Researcher: The starting design is a nanobody against DivK, a polar-differentiation response regulator from Sphingomonadaceae.

Target: MLVVEDNELNLKLFCDLLRAHGHEVLPLRDGRDVVAQALEFRPDLVITDIHLPHVSGLDLIISLKRDPRLALVPIMAVTAYAGKGDEDRIRGAGAQAYVSKPISVLRFIEQVNALL

Starting design: EVQLVESGGGLVEAGGSLRLSCVASGLTSGIRTMAWFRQVPGQEREFVSHISVSDGGTYYADSVKGRFTISRDNAKNAMYLQMNELKPDDTAVYYCAARVLRIRPNGVPGAEIFWGQGTQVTVSS

The two are predicted to dock like this:
């Protein structure tokens, strides 16, 4: 699992939940090298916050989907704010799932399993 | 093992249409995503389109949006790519791919990608 989240508490929460379910996790607080890190780590799933410093989460999703070695890796987007337009933009960029904050532990793991 | 067999490639004039087929066989119950890639000799494979098995959701590379349509027949474990308004730049070997859910020996779920043999599409000007 590759997790991109700039908030330390959220990143710890996601990593702790995923590791408790046996997943290997690469946490990134900065989206600027995600494609290079994903190519080395070879994740089964990418989880990214839409609102990241320095890099648009939507542009990050687009970049992952453009690389042929990463295009089939499912992407779960996480955001604090959700309207119909935001969901459409996130799915249009290539994300397979969209999850709003605050995140239920049960829903998070159910969504991860559904995307795998 | 999952085996993927493509068909439907050929020679077509620019502006024409082709329909590619991919049939999956073997241990197909774990297939989560099916996809088309294409490759020109001397270049990396390029993503074309994929379709989700669970909800039928589709995604297309920008270069083919509006011209290509991916579809799937659940009963036949078959996937199709309808290619319209073909251009010489679409000339490539087209590969079917499947992302399959696998339980690794350590009990943790992960994914593996299986590839077909490819089918040649040639678009003449």
């Amino acid at each position: 699992m590759l997790v991109v989240e700039d908030n330390e508490l959220n990143l710890k929460l996601f990593c702790d939940l995923l590791r408790a379910h046996g997943h290997e996790v690469l946490p990134l607080r900065d989206g600027r090298d995600v494609v290079a890190q994903a190519l080395e780590f070879r994740p089964d799933l990418v989880i990214t916050d839409i609102h990241l410093p320095h890099v648009s989460g939507l542009d990050l999703i687009i970049s992952l989907k453009r690389d042929p070695r990463l295009a089939l890796v499912p992407i779960m987007a996480v955001t604090a704010y959700a309207g119909k337009g935001d969901e459409d933009r996130i799915r249009g960029a290539g994300a397979q799932a969209y999850v709003s904050k605050p995140i239920s532990v049960l829903r998070f793991i159910e969504q991860v399993n559904a995307l795998l | 093992e999952v085996q993927l067999v493509e068909s439907g490639g050929g020679l077509v004039e620019a502006g024409g249409s082709l329909r590619l087929s991919c049939v999956a066989s073997g241990l197909t119950s774990g297939i989560r995503t099916m996809a088309w890639f294409r490759q020109v000799p001397g270049q990396e494979r390029e993503f074309v389109s994929h379709i989700s098995v669970s909800d039928g959701g589709t995604y297309y590379a920008d270069s083919v949006k509006g011209r290509f349509t991916i579809s799937r027949d659940n009963a036949k474990n078959a996937m199709y790519l309808q290619m319209n308004e073909l251009k010489p730049d679409d000339t490539a070997v087209y590969y079917c791919a499947a992302r399959v859910l696998r339980i690794r020996p350590n009990g943790v779920p992960g994914a593996e990608i299986f590839w077909g043999q490819g089918t040649q599409v040639t678009v003449s000007s």

How does it sit?

Modeller: All structures and outcomes here are predictions, and real binding may differ. Numbering runs sequentially along each chain, without an antibody scheme.

The binder's A35, F37, F47 and I113 cover a nonpolar target loop containing P68, A71 and L72. Binder R32 and R99 hydrogen-bond to the backbone at the target chain's end, A114 to L116. Binder Y59 lies against target K65, A93 and G94, while binder R104 forms a salt bridge with target D44.

Researcher: What does L101F do in CDR3?

Modeller: L101 rests against target L116. The candidate scores about the same, so the starting design stays. Phenylalanine also meets L116, but two contacts elsewhere are lost, and the larger ring appears to offer no net benefit.

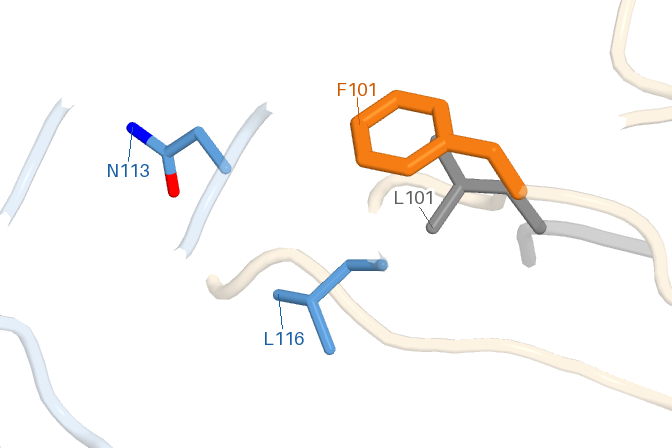
L101F beside target N113 and L116, with the old side chain gray, the new one orange and target residues blue. Here and below, any dashes link polar atoms that lie close in one sampled model; some don't hold up in repeat predictions, and the text doesn't count them.

Researcher: And Y59L+A97F+R99Y+R104M?

Modeller: Y59, R99 and R104 make the contacts just described, and A97 grazes target L72. By the model, this candidate is far less likely to bind and is dropped. No reliable pose emerges. Losing both arginines' polar contacts may matter, but no single mutation can be blamed.

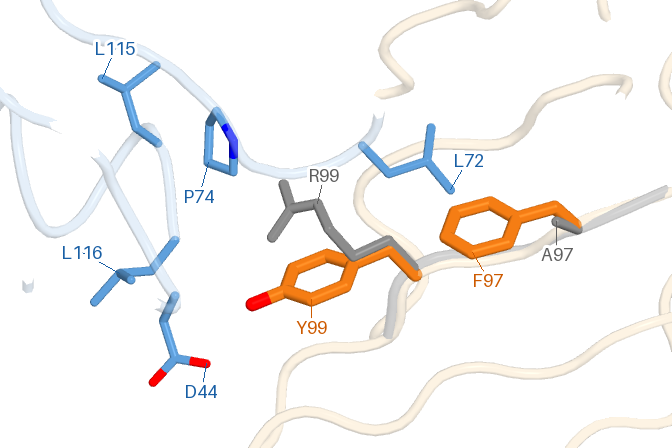
R99Y+A97F laid onto the earlier pose, with target D44, L72, P74, L115 and L116.

Researcher: What about A111S?

Modeller: A111, in CDR3, hydrogen-bonds through its backbone to target D44. The candidate is superior by the score and becomes the best design so far. Serine keeps that bond and adds no new contact, so the contacts leave the gain unexplained.

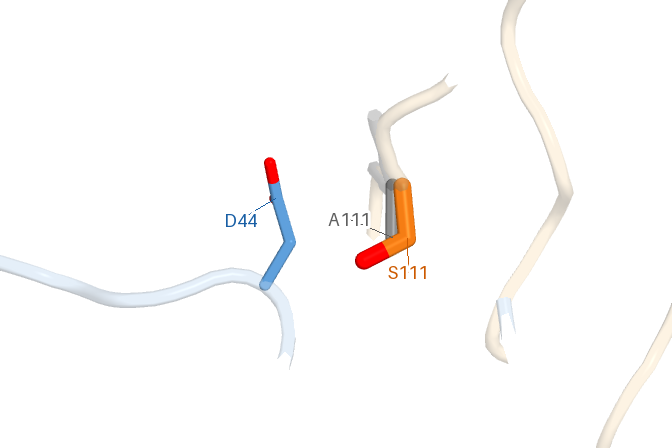
A111S beside target D44.

Researcher: How does V108E fare?

Modeller: V108, in CDR3, sits against target G22 and H23. The score rates this far inferior, and valine stays. Glutamate only brushes those residues. Lost packing may contribute, as may repulsion from the nearby target E24.

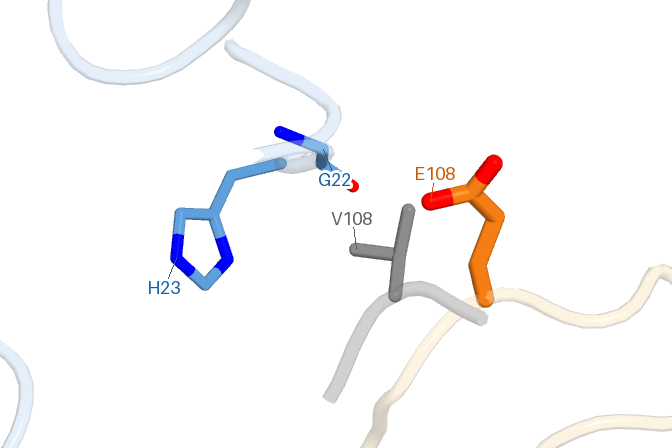
V108E near target G22 and H23, with the old binder laid onto the new pose.

Researcher: What happens with R32W+H50Y?

Modeller: R32, in CDR1, touches target L116 and bonds to its backbone. H50, in CDR2, bonds to target K65 and touches L72. The model makes binding far less likely, so neither mutation is kept. It cannot place this binder with confidence; perhaps the bulky rings fit poorly where those hydrogen bonds were.

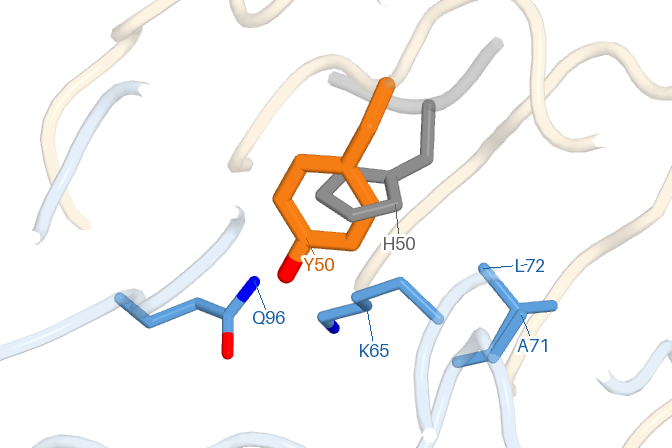
H50Y with target K65, A71, L72 and Q96.

Researcher: And Y59F+V108R?

Modeller: Y59, in CDR2, covers target K65, A93 and G94 and now bonds to the A93 backbone. V108 meets target G22 and H23. The candidate is about level with the best design so far and is not adopted. F59 keeps the packing without the hydrogen bond, while R108 trades packing for a salt bridge with target E24. The hydroxyl looks dispensable, although the two effects could offset each other.

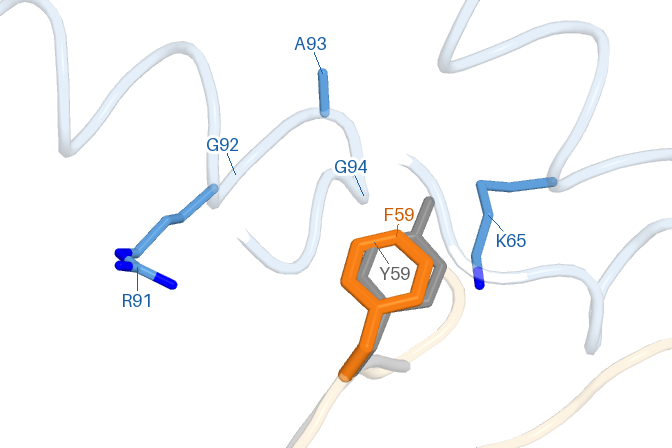
Y59F with target K65 and R91 to G94.

Researcher: What comes of R32V+A35I+Y59S+R99F?

Modeller: R32 bonds to the target backbone at L116, and R99 at L72 and L115. A35 touches target L72, and Y59 covers the patch around target A93. This candidate is far inferior by the score and is discarded. Its pose is uncertain, plausibly because it removes hydrogen-bond donors and a packing ring together.

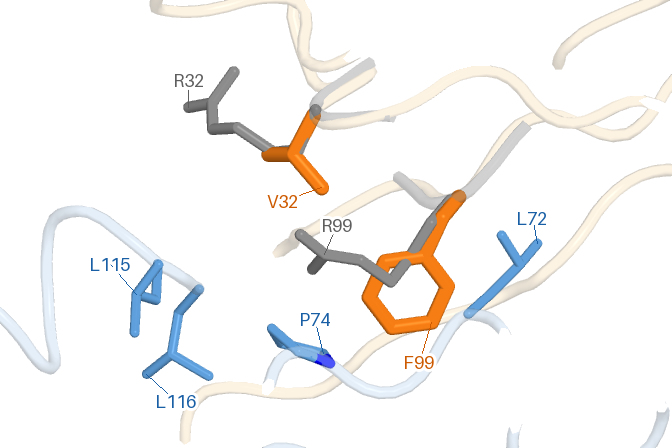
R99F+R32V laid onto the earlier pose, with target L72, P74, L115 and L116.

Researcher: How about L101R?

Modeller: L101 leans on target L116. The modelled likelihood of binding is essentially unchanged, so leucine stays. Arginine touches L116 too, probably through its nonpolar stem, suggesting that this position accepts various large side chains.

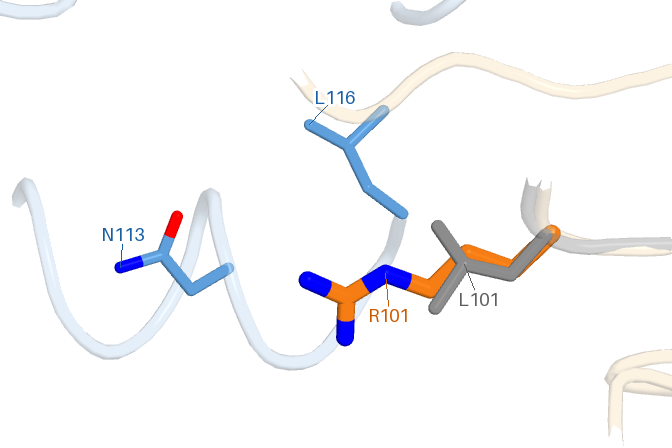
L101R beside target N113 and L116.

Researcher: What does Y59F+L101R+G110T+S111T give?

Modeller: Y59 covers the target's A93 patch, and L101 meets target L116. In CDR3, G110 grazes target D44, to which S111 bonds through its backbone. By the model, this candidate is more likely to bind, and all four mutations carry forward.

F59 and R101 retain their packing. T110 gains a hydrogen bond to target D44, while T111 keeps its backbone bond, adds a side-chain bond to D44 and touches target L116. Threonine's hydroxyl and methyl groups seem suited to this mixed surface, though no candidate isolates their contribution.

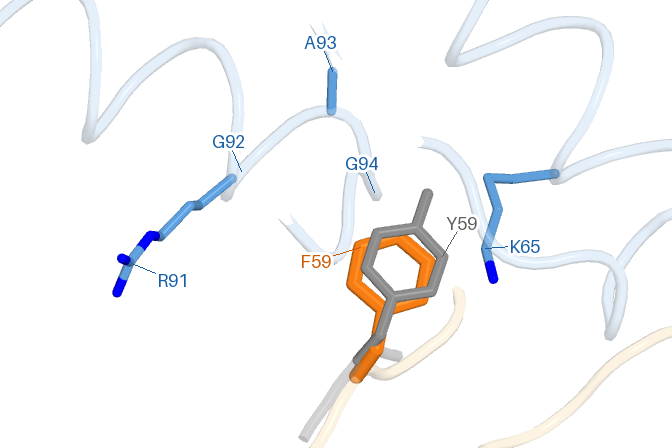
Y59F beside target K65, R91, G92, A93 and G94.

Researcher: And R32K+S52E?

Modeller: R32 holds target L116, while S52, in CDR2, has no consistent partner. The pair is superior by the score, giving a new best design so far. K32 bonds to the backbone of target A114 as well as L116, and E52 lies against target Q96 and hydrogen-bonds to it.

Elsewhere, binder D55 gains a salt bridge with target R91, and binder R101 bonds to the L116 backbone. Binder R99 loses its bond to target L72, and T111 its backbone bond to target D44. Glutamate's longer reach may be what helps.

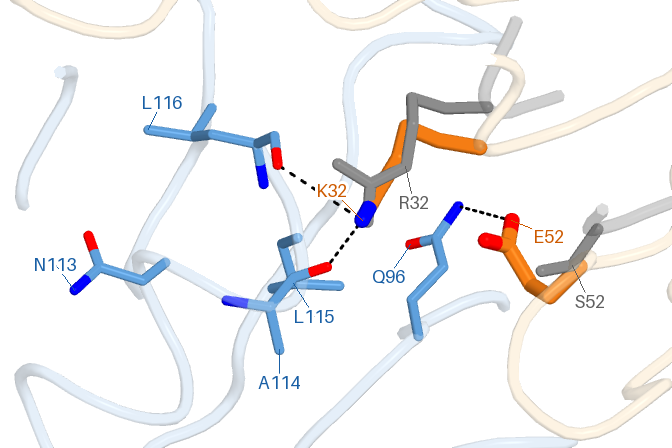
R32K+S52E with target Q96 and N113 to L116.

Researcher: What if K32R restores the arginine?

Modeller: K32 bonds to target A114 and L116. The score hardly moves, and lysine stays. Arginine keeps only the L116 contacts, so either positive residue seems adequate. That points to S52E as the main source of the preceding gain.

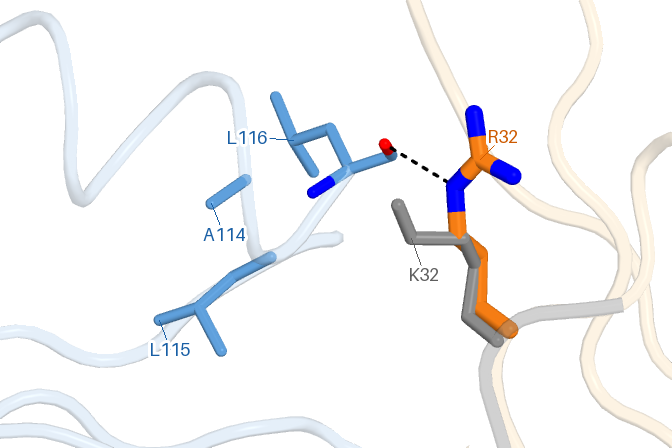
K32R with target A114, L115 and L116.

Researcher: How does K32L+T33E compare?

Modeller: K32 makes those same backbone bonds, and its neighbour T33 skims target L72. Binding is far less likely by the model, so both mutations are rejected. L32 still touches target L116, but its side chain cannot donate hydrogen bonds. E33 makes only glancing contacts, binder H50 loses its bond to target K65, and E52 its packing against target Q96. This fits a need for a donor at 32, although E33 may share the blame.

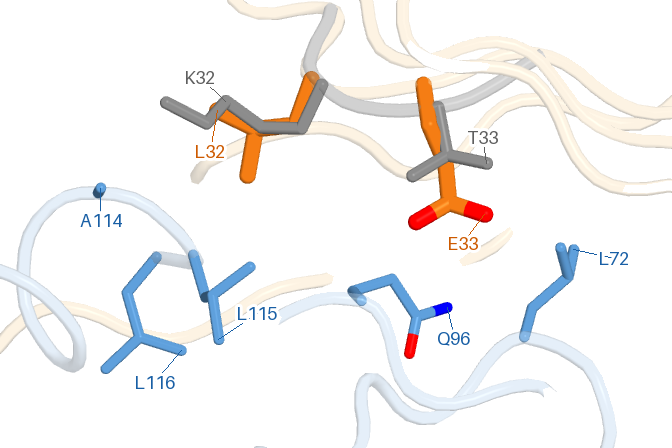
K32L+T33E with target L72, Q96 and A114 to L116.

Researcher: What about F59N+R99I?

Modeller: F59 covers target K65, A93 and G94. R99 rests on target P74 and bonds to the L115 backbone. Far inferior by the score, the candidate is set aside. It has no dependable pose. Presumably asparagine cannot replace the ring's broad surface, isoleucine cannot replace arginine's reach and hydrogen bond, or both.

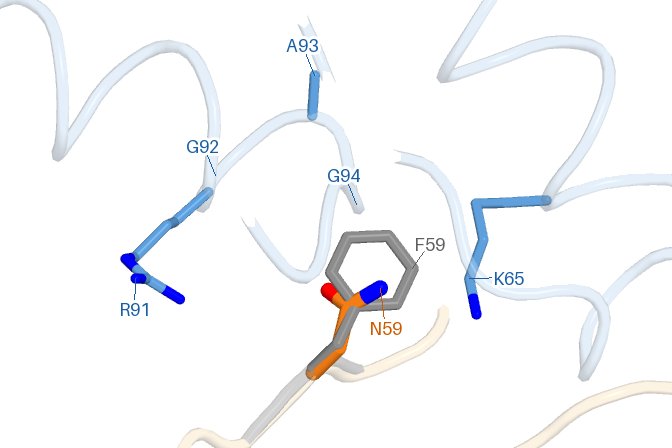
F59N laid onto the earlier pose, with target K65 and R91 to G94.

Researcher: And F59P+P109N?

Modeller: F59 occupies that same patch, and P109, in CDR3, touches target H23. The model finds this far less likely to bind, and it is not kept. The binder shifts, bringing P59 against target R91 and N109 against target L116. Other contacts form, but framework residues F37 and F47 lose target P68 and A71, respectively, and binder H50 loses its bond to target K65. Adding one proline and removing another may alter the backbone as well as the packing.

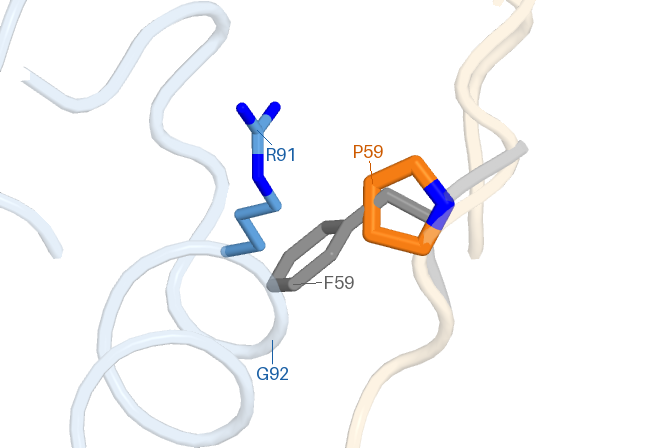
F59P near target R91 and G92, with the old binder laid onto the new pose.

Researcher: What does T33P+R101I do?

Modeller: T33 lightly touches target L72, while R101 rests against target L116 and bonds to its backbone. The result is far inferior by the score, leaving the best design so far in place. The model settles on no clear pose. Isoleucine cannot make that bond, but leucine and phenylalanine are tolerated at 101 in earlier designs, so distortion of CDR1 by proline is also plausible.

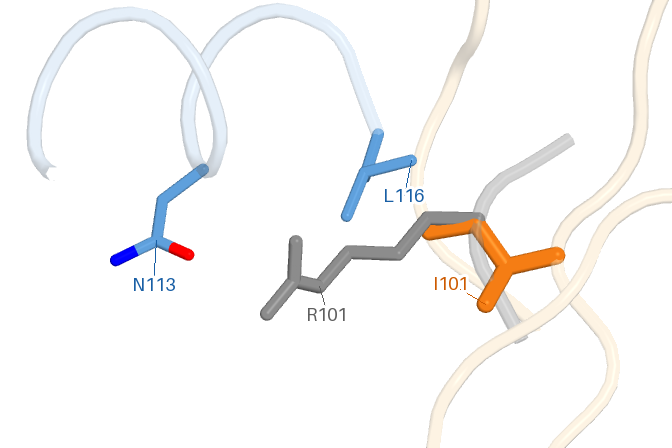
R101I beside target N113 and L116.

Researcher: Which design is best overall?

Modeller: The one carrying R32K+S52E+Y59F+L101R+G110T+A111T. It is far superior to the start by the score, and its interface is confidently predicted.

Final design: EVQLVESGGGLVEAGGSLRLSCVASGLTSGIKTMAWFRQVPGQEREFVSHIEVSDGGTFYADSVKGRFTISRDNAKNAMYLQMNELKPDDTAVYYCAARVRRIRPNGVPTTEIFWGQGTQVTVSS

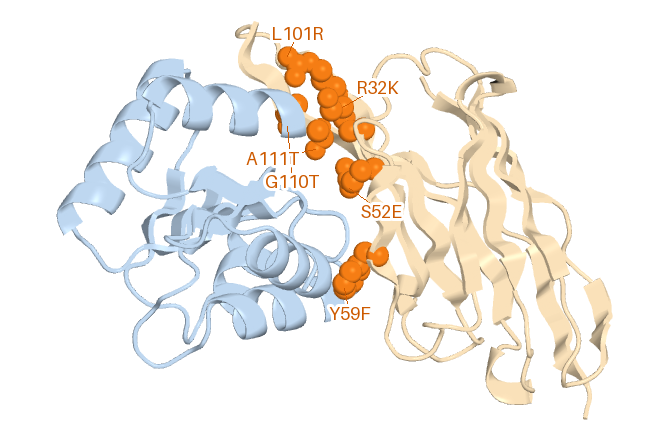
The whole final complex, with the target pale blue, the binder pale orange and side chains that differ from the start as orange spheres.

Researcher: What does this target want from a binder?

Modeller: The predictions favor nonpolar cover over the target's P68, A71 and L72, supplied by binder A35, F37, F47 and I113, plus an aromatic ring at binder position 59. They favor long, positive donors facing the target's terminal backbone: lysine or arginine at 32, and arginine at 99.

Around that core, the preferred binder meets target D44 with R104 and T110, target L116 with T111, target Q96 with E52, and target R91 with D55. Binder position 101 accepts leucine, phenylalanine or arginine.

The clearest thing to avoid is glutamate at binder position 108. The predictions also disfavor nonpolar or aromatic replacements at 32 and 99, loss of the ring at 59, and glutamate or proline at 33, although that evidence comes only from combined mutations.